The target was a SiaC family regulatory phosphoprotein domain-containing protein from Bacteroidota. Its binding site was a largely helical surface, with adjoining loops, that mixed charged and hydrophobic side chains. The binder was an antibody Fv comprising heavy-chain (HC) and light-chain (LC) variable domains. All structures and outcomes described here were computed, and none was measured experimentally.

Target sequence: MNPIKIEGTEDTPAVCLDKTIGVFEVSGRSLPEDAAGFYAPILKWLENYAADPNPKTEFTIKLEYFNTASSKLLLDLLTRLEKISNAKILWYSYEDDEDMQEAGQEFSELVEVPFELKNF

Starting design: VH: QVQLQQSGPRLVRPSQTLSLTCAISGDSITAKAIRWSWIRQSPSRGLEWLGRTYYFESWRNDYAVSVKSRITVNPDTSRNQFTLQLNSVTPEDTALYYCARLTLVYGFLVVDYWGQGTLVTVSS VL: QSALTQPASVSGSPGQSITISCTGTSSEVIRMLAVSWYQQHPDKAPKVLLYDVSKRASGVSSRFSGSKSGNTASLTISGLQAEDQADYHCSSKGRTVPLVFGGGTKLTVL

In silico complex, binder last:
């Protein structure tokens, strides 16, 4: 299963999805002009990964900001983890960023996967 | 089907406390991704969100700045209902008061159920 | 105070299309995030029509559609019917509060 590695830009997140080394991370800022197009390969990768997942999956979200279009796609992405055994979500936010902290809480209410709300 | 049934007095004297109750059927007051709220409507201000209560690990409340010093919204899990108390009312608090269920959609809220409304008049 | 501006009234004849605007004019709502629309008949509670700009709530006719351009959202009602005569309220996520409403628009069907 080939890894995904996308370099981040000012407006698009960095993505590293690598089954072999056990890294599942989305970081940076998510303001893509075409959110559905940006996230489509990530969603497809997770679909294939879910067919034969690692014994433990820790999916890490280190987003500093995301827009409404990205929020919809992030929900879809995190929801895909519901069918992966022994998955958890690590949601990072800065201590002084109440909006990102609240976003983590809100996603944890919408997704049936354990969340750990962490600080950078 | 969710229903919100309001009760409480319709006439309140200035400086007293306005108190309303919203009984919930067809849903639990501890339901995930729900924010139980009060909204009022007047000719001069239109619809105005006042405050909410909801359960996440513990009971939480948020209030609009305009009323924050005077408002309390309390849950009652044993009766599956929540209340509004607005202290020190003036004639400017005369309005049609609604309780509401706000459902979380991503990072924003939609009012998907409203109570029937209670017209509260603040007058001598 | 609401920072979402709607026209006070609009009118149309049966079968016509009408559009109601909602414009964010303050820092609280200037981005017009997650606009929703509510219909309110006389002496009744509001009812959600659209959320997130253009998504129809369950049971809402496809005659109701929504759009946004810049800091202005629009509700369009096509094939206008007598029962569409009502007040229409827009709302947006605020910067400091979860929900800000517009002043409302009275639609008269002539």
């Amino acid at each position: 299963m080939n890894p995904i590695k996308i370099e981040g830009t000012e407006d698009t997140p960095a993505v590293c999805l690598d089954k072999t080394i056990g890294v599942f991370e989305v970081s940076g800022r998510s303001l893509p002009e075409d959110a559905a197009g940006f996230y489509a390969p990530i969603l497809k990768w997770l679909e294939n990964y879910a067919a034969d997942p690692n014994p433990k999956t820790e999916f890490t979200i280190k987003l500093e900001y995301f827009n409404t279009a990205s929020s919809k796609l992030l929900l879809d992405l995190l929801t895909r983890l519901e069918k992966i055994s022994n998955a958890k979500i690590l949601w990072y936010s800065y201590e002084d960023d109440e909006d990102m902290q609240e976003a983590g809480q809100e996603f944890s209410e919408l997704v049936e996967v354990p969340f750990e709300l962490k600080n950078f | 089907q969710v229903q919100l049934q309001q009760s409480g007095p319709r006439l309140v004297r200035p400086s007293q406390t306005l108190s309303l109750t919203c009984a919930i059927s067809g849903d639990s007051i501890t339901a995930k991704a729900i924010r139980w709220s009060w909204i009022r409507q007047s000719p001069s201000r239109g619809l105005e969100w006042l405050g909410r209560t909801y359960y996440f690990e513990s009971w939480r409340n948020d209030y609009a700045v305009s009323v924050k010093s005077r408002i309390t919204v309390n849950p009652d899990t044993s009766r599956n209902q929540f209340t509004l108390q607005l202290n020190s009312v003036t004639p400017e608090d005369t309005a049609l008061y609604y309780c509401a269920r706000l459902t979380l959609v991503y990072g924003f809220l939609v009012v998907d159920y409203w109570g029937q409304g209670t017209l509260v008049t603040v007058s001598s | 105070q609401s920072a979402l501006t709607q026209p006070a009234s609009v009118s149309g004849s049966p079968g016509q299309s009408i559009t109601i605007s909602c414009t964010g004019t303050s820092s609280e709502v200037i981005r017009m995030l997650a606009v929703s629309w509510y219909q309110q008949h006389p002496d009744k509670a509001p009812k959600v029509l659209l959320y997130d700009v253009s998504k129809r709530a369950s049971g809402v006719s496809s005659r109701f559609s929504g759009s946004k351009s810049g800091n202005t959202a629009s509700l369009t009602i096509s094939g206008l019917q007598a029962e569409d005569q009502a007040d229409y309220h827009c709302s947006s996520k605020g910067r400091t509060v979860p929900l800000v409403f517009g002043g409302g628009t009275k639609l008269t069907v002539l």

Numbering is sequential along each chain, and residues without an HC or LC label belong to the target. In the starting model, HC Lys32, HC Arg35 and HC Arg52 formed salt bridges with Glu112, Glu109 and Glu102, respectively, while LC Asp52 paired with Lys72. HC Ala33 and HC Arg60 supplied hydrogen bonds, and HC Phe56, HC Leu104 and HC Tyr106 provided packing. Each variant was built on, and compared with, the best design at that point, termed the parent.

The first variant combined HC Ala33Trp with LC Lys55Trp. HC Ala33, in CDR-H1, had made a backbone hydrogen bond to Glu109, whereas LC Lys55 had no consistent target contact. Against the parent, the variant lost heavily on predicted affinity. The complex could not be modelled reliably. Tryptophan may have crowded the close approach to Glu109, although the two mutations were not separated.

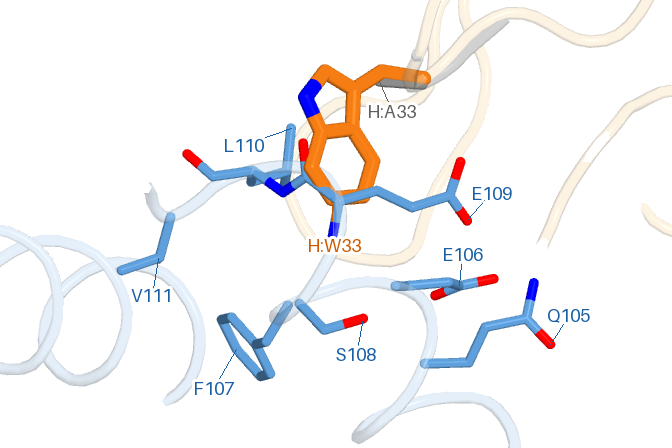
HC Ala33Trp is overlaid on the parent's pose near target Glu106, Glu109 and Leu110, with the old side chain gray, the new one orange and target residues blue. Only one of the repeated predictions is pictured each time, with dashes for its possible hydrogen bonds; the text goes by what most predictions agree on, which may be fewer bonds.

HC Ala33Tyr changed only the alanine that hydrogen-bonded to Glu109. This variant was predicted to be a far worse binder than the parent, and its placement on the target was uncertain. A bulky ring here was thus sufficient for the loss, plausibly because a backbone hydrogen bond holds the chains too close to accommodate one.

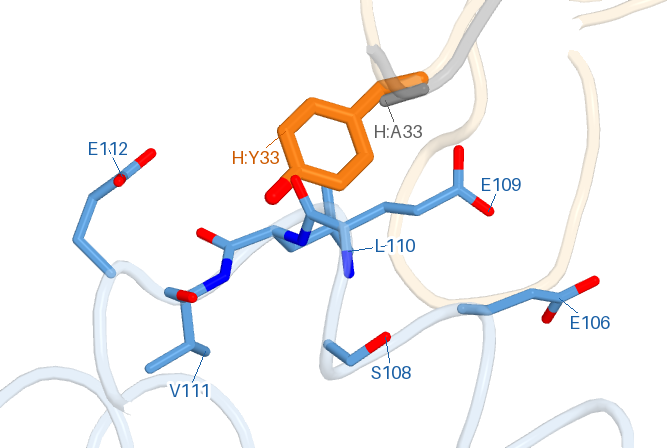
HC Ala33Tyr is overlaid on the parent's pose near target Glu109, Leu110 and Glu112.

HC Leu104His replaced a CDR-H3 leucine that lay against Glu106 and Leu110. With histidine in place, the binder was expected to underperform the parent by a wide margin. No dependable structure emerged, but a flat, polar imidazole would probably substitute poorly for a branched hydrocarbon beside Leu110.

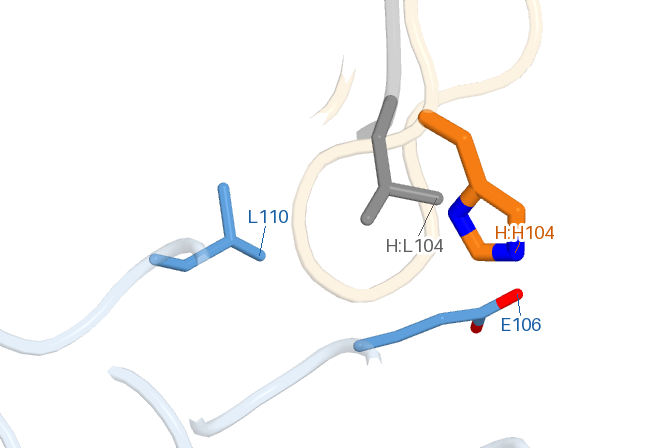
HC Leu104His is overlaid on the parent's pose beside target Glu106 and Leu110.

LC Leu33Tyr altered a CDR-L1 leucine that only grazed Thr68. Relative to the parent, predicted binding was about equivalent, and the mutation was not retained. The tyrosine rested against Thr68, and LC Arg31 gained a hydrogen bond to Tyr65, yet these added contacts brought no evident benefit.

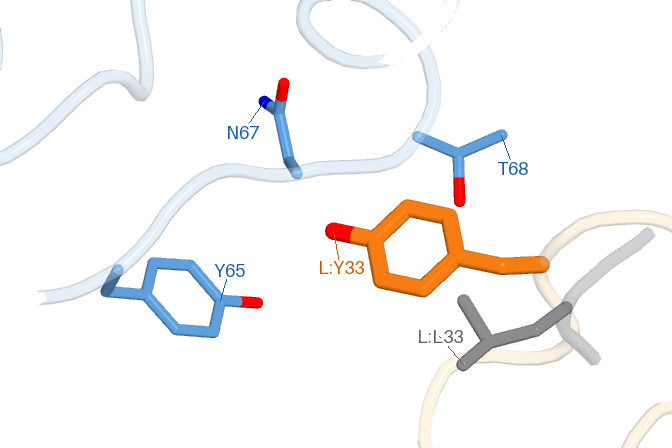
LC Leu33Tyr is shown with target Tyr65, Asn67 and Thr68.

LC Leu33Asp put a short, acidic side chain in place of the same leucine at the edge of Thr68. Against the parent, this variant won on predicted affinity and became the new parent. The aspartate packed against Thr68 and made a backbone hydrogen bond with Lys72. Its negative charge probably suited the neighbourhood of that lysine, an advantage that neither leucine nor tyrosine offered.

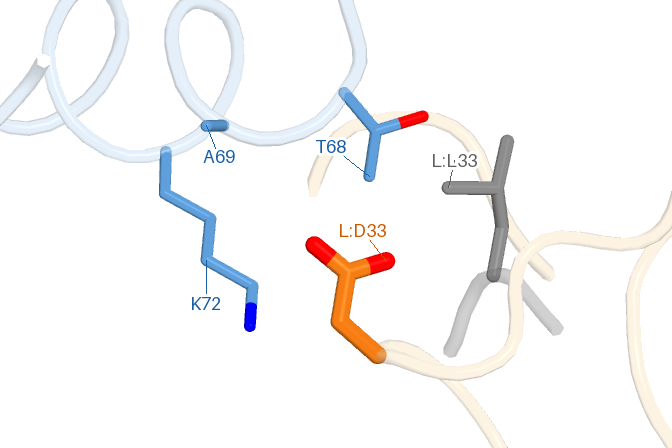
LC Leu33Asp is shown with target Thr68, Ala69 and Lys72, with the preceding binder overlaid on the new pose.

HC Ala33Lys introduced a long, flexible cation at the position hydrogen-bonded to Glu109. The variant was modelled as a worse binder than the parent. The lysine lay against Leu110 and HC Tyr54 gained a hydrogen bond to Gln105, but the backbone bond to Glu109 was lost and no salt bridge replaced it. Together with the aromatic substitutions, this suggested that small size mattered more here than complementary charge.

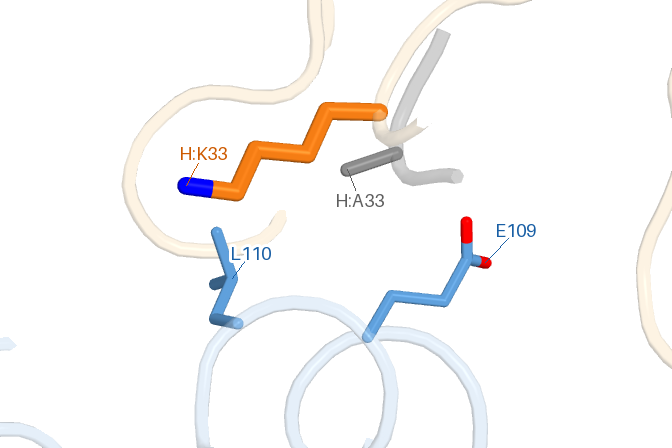
HC Ala33Lys is shown with target Glu109 and Leu110.

HC Gly107Leu added a side chain to a CDR-H3 residue that had made only marginal contact with Glu106. With leucine in place, the binder was predicted to outperform the parent greatly, and the mutation was carried forward. The leucine nestled among Phe66, Ser71, Ala103, Glu106 and Phe107. It apparently filled a largely hydrophobic hollow that glycine had left empty, burying nonpolar surface on both partners.

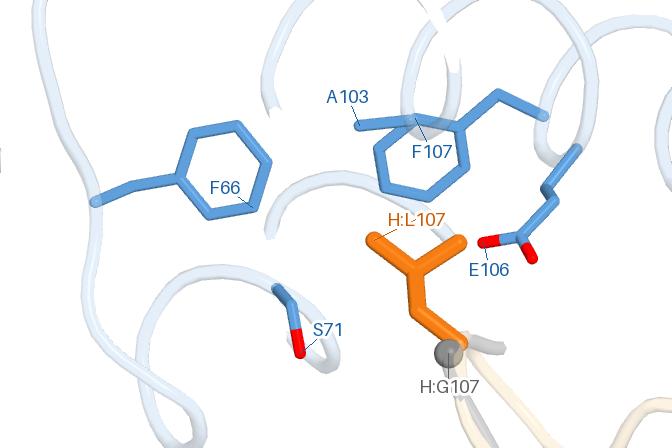
HC Gly107Leu is shown with target Phe66, Ser71, Ala103, Glu106 and Phe107.

HC Lys32Gly removed a side chain that, in this parent, leaned on Glu109. Compared with the parent, computed binding was much weaker. The glycine held no consistent contact, and the binder shifted, with HC Phe108 now meeting Thr68. Losing a positive charge beside an acidic surface, and making CDR-H1 more flexible, could both have contributed.

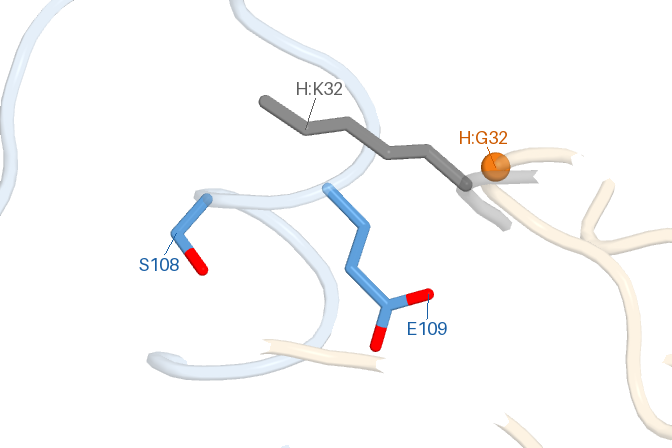
HC Lys32Gly is shown with target Ser108 and Glu109.

HC Phe56Leu exchanged a CDR-H2 ring that lay across Gln105 and Glu109 for a smaller aliphatic group. Against the parent, the variant lost on predicted affinity. Leucine touched the same residues, so the contacts alone did not explain the result. The broad aromatic face may simply have covered them more fully.

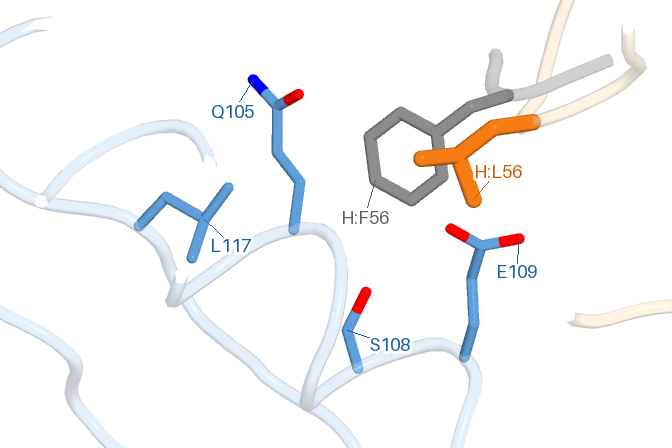
HC Phe56Leu is shown with target Gln105, Ser108 and Glu109.

HC Arg52His was paired with LC Arg31Asn. HC Arg52 had formed a salt bridge with Glu102, while LC Arg31 only brushed Thr68. The variant was predicted to be a better binder than the parent, and both mutations were kept. HC His52 made no persistent target contact and LC Asn31 remained peripheral to Thr68, leaving the gain unexplained and attributable to neither mutation alone. The Glu102 salt bridge was evidently dispensable in this setting, perhaps because such pairs often barely repay the cost of desolvating their charges.

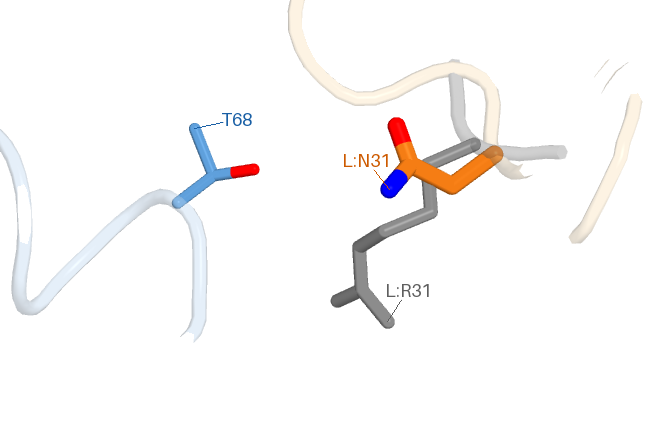
LC Arg31Asn is shown with target Thr68.

The next variant combined HC Tyr55Met with HC Leu107Ile. The tyrosine had no stable contact, whereas the leucine touched Phe66, Ala103, Glu106 and Phe107. With both mutations in place, the binder was expected to underperform the parent. The methionine just reached Glu109, and the isoleucine kept Ala103 and Phe107 and gained Ser71, but lost Phe66 and Glu106. Branching nearer the backbone may have fitted the hollow less well, though an effect of the methionine could not be excluded.

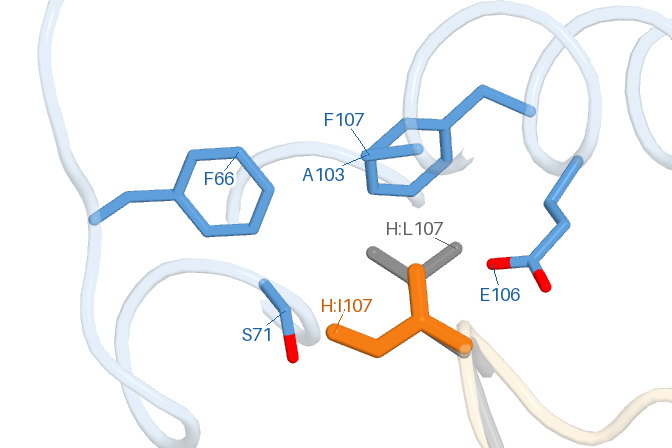
HC Leu107Ile is shown with target Phe66, Ser71, Ala103, Glu106 and Phe107.

HC Arg60Leu and HC Leu107Asn together replaced an arginine hydrogen-bonded to Gln105 and the leucine seated against Phe66 and Phe107. Relative to the parent, predicted binding was far weaker. HC Leu60 scarcely reached Gln105, and HC Asn107 only skimmed Thr68, Ser71 and Glu106, although HC Lys32 gained packing against Glu109. Both the lost hydrogen bond and the placement of a polar amide at a hydrophobic patch were plausible causes.

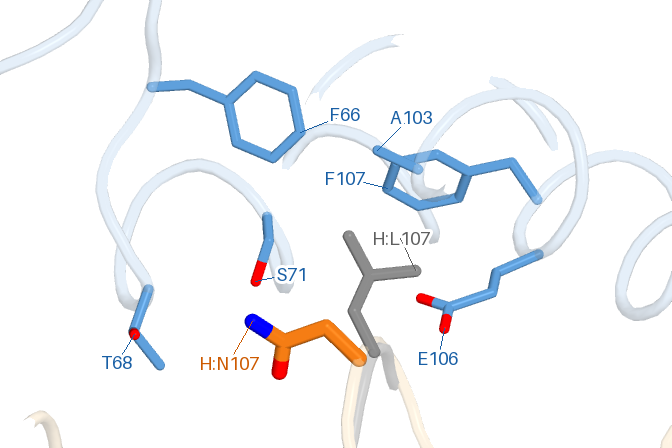
HC Leu107Asn is shown with target Phe66, Thr68, Ser71, Glu106 and Phe107.

LC Asp33Lys reversed the charge of a residue that, in this parent, both packed against and hydrogen-bonded to Thr68. Against the parent, the variant lost heavily on computed affinity. The lysine kept only a glancing contact with Thr68, and the binder moved on the target. Loss of the hydrogen bond and repulsion from Lys72 were likely reasons, consistent with the advantage of aspartate over the neutral residues tried here.

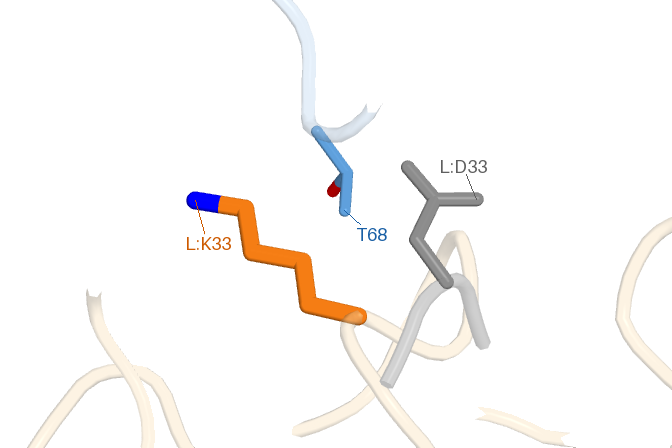
LC Asp33Lys is shown with target Thr68, with the parent overlaid on the variant's pose.

HC Phe56Asn and HC Leu104Asn placed small amides where phenylalanine had covered Gln105 and Glu109 and leucine had met Glu106 and Leu110. The variant was predicted to be a much worse binder than the parent. No trustworthy arrangement of the complex was obtained. Loss of nonpolar packing was the probable cause, in keeping with the earlier single mutations at both positions, but the share of each was unknown.

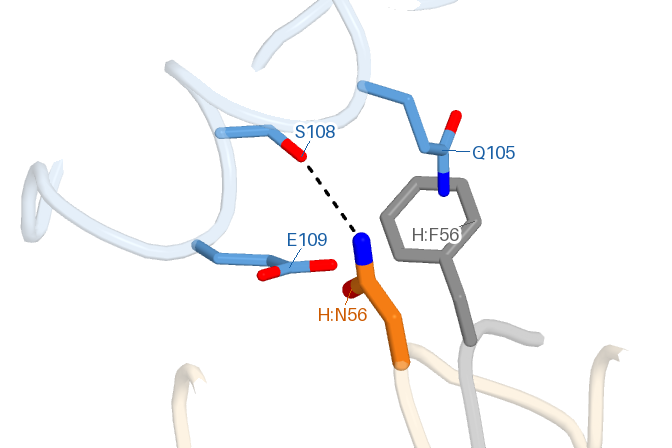
HC Phe56Asn is shown with target Gln105, Ser108 and Glu109.

The best design overall carried HC Arg52His, HC Gly107Leu, LC Arg31Asn and LC Leu33Asp. It was predicted to bind far better than the starting design, and its interface was modelled with confidence.

Final design: VH: QVQLQQSGPRLVRPSQTLSLTCAISGDSITAKAIRWSWIRQSPSRGLEWLGHTYYFESWRNDYAVSVKSRITVNPDTSRNQFTLQLNSVTPEDTALYYCARLTLVYLFLVVDYWGQGTLVTVSS VL: QSALTQPASVSGSPGQSITISCTGTSSEVINMDAVSWYQQHPDKAPKVLLYDVSKRASGVSSRFSGSKSGNTASLTISGLQAEDQADYHCSSKGRTVPLVFGGGTKLTVL

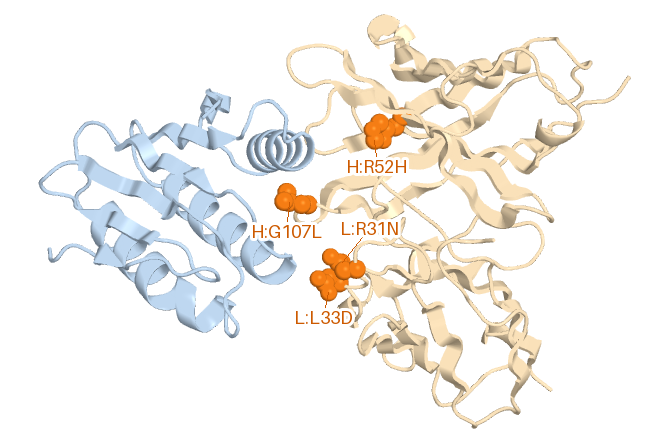
The whole final complex is shown with the target pale blue, the binder pale orange and the side chains that differ from the start as orange spheres.

Taken together, the predictions favored a hydrophobic centre with polar contacts matched to the local charge. Leucine was preferred at HC 107, against Phe66, Ala103 and Phe107, and at HC 104, beside Leu110, while phenylalanine was preferred at HC 56, over Gln105 and Glu109. Around these, the models favored a small residue at HC 33, lysine at HC 32 near Glu109 and Glu112, and aspartate at LC 33 near Thr68 and Lys72. The final interface also included salt bridges from HC Arg35 to Glu109 and LC Asp52 to Lys72, hydrogen bonds from HC Tyr54 and HC Arg60 to Gln105, and packing of HC Tyr106 against Lys72 and Leu75, although none of these residues was varied alone. A salt bridge to Glu102 did not appear necessary. The predictions argued against bulk at HC 33, glycine at HC 32 or HC 107, positive charge at LC 33, and polar replacements for the central hydrophobic side chains.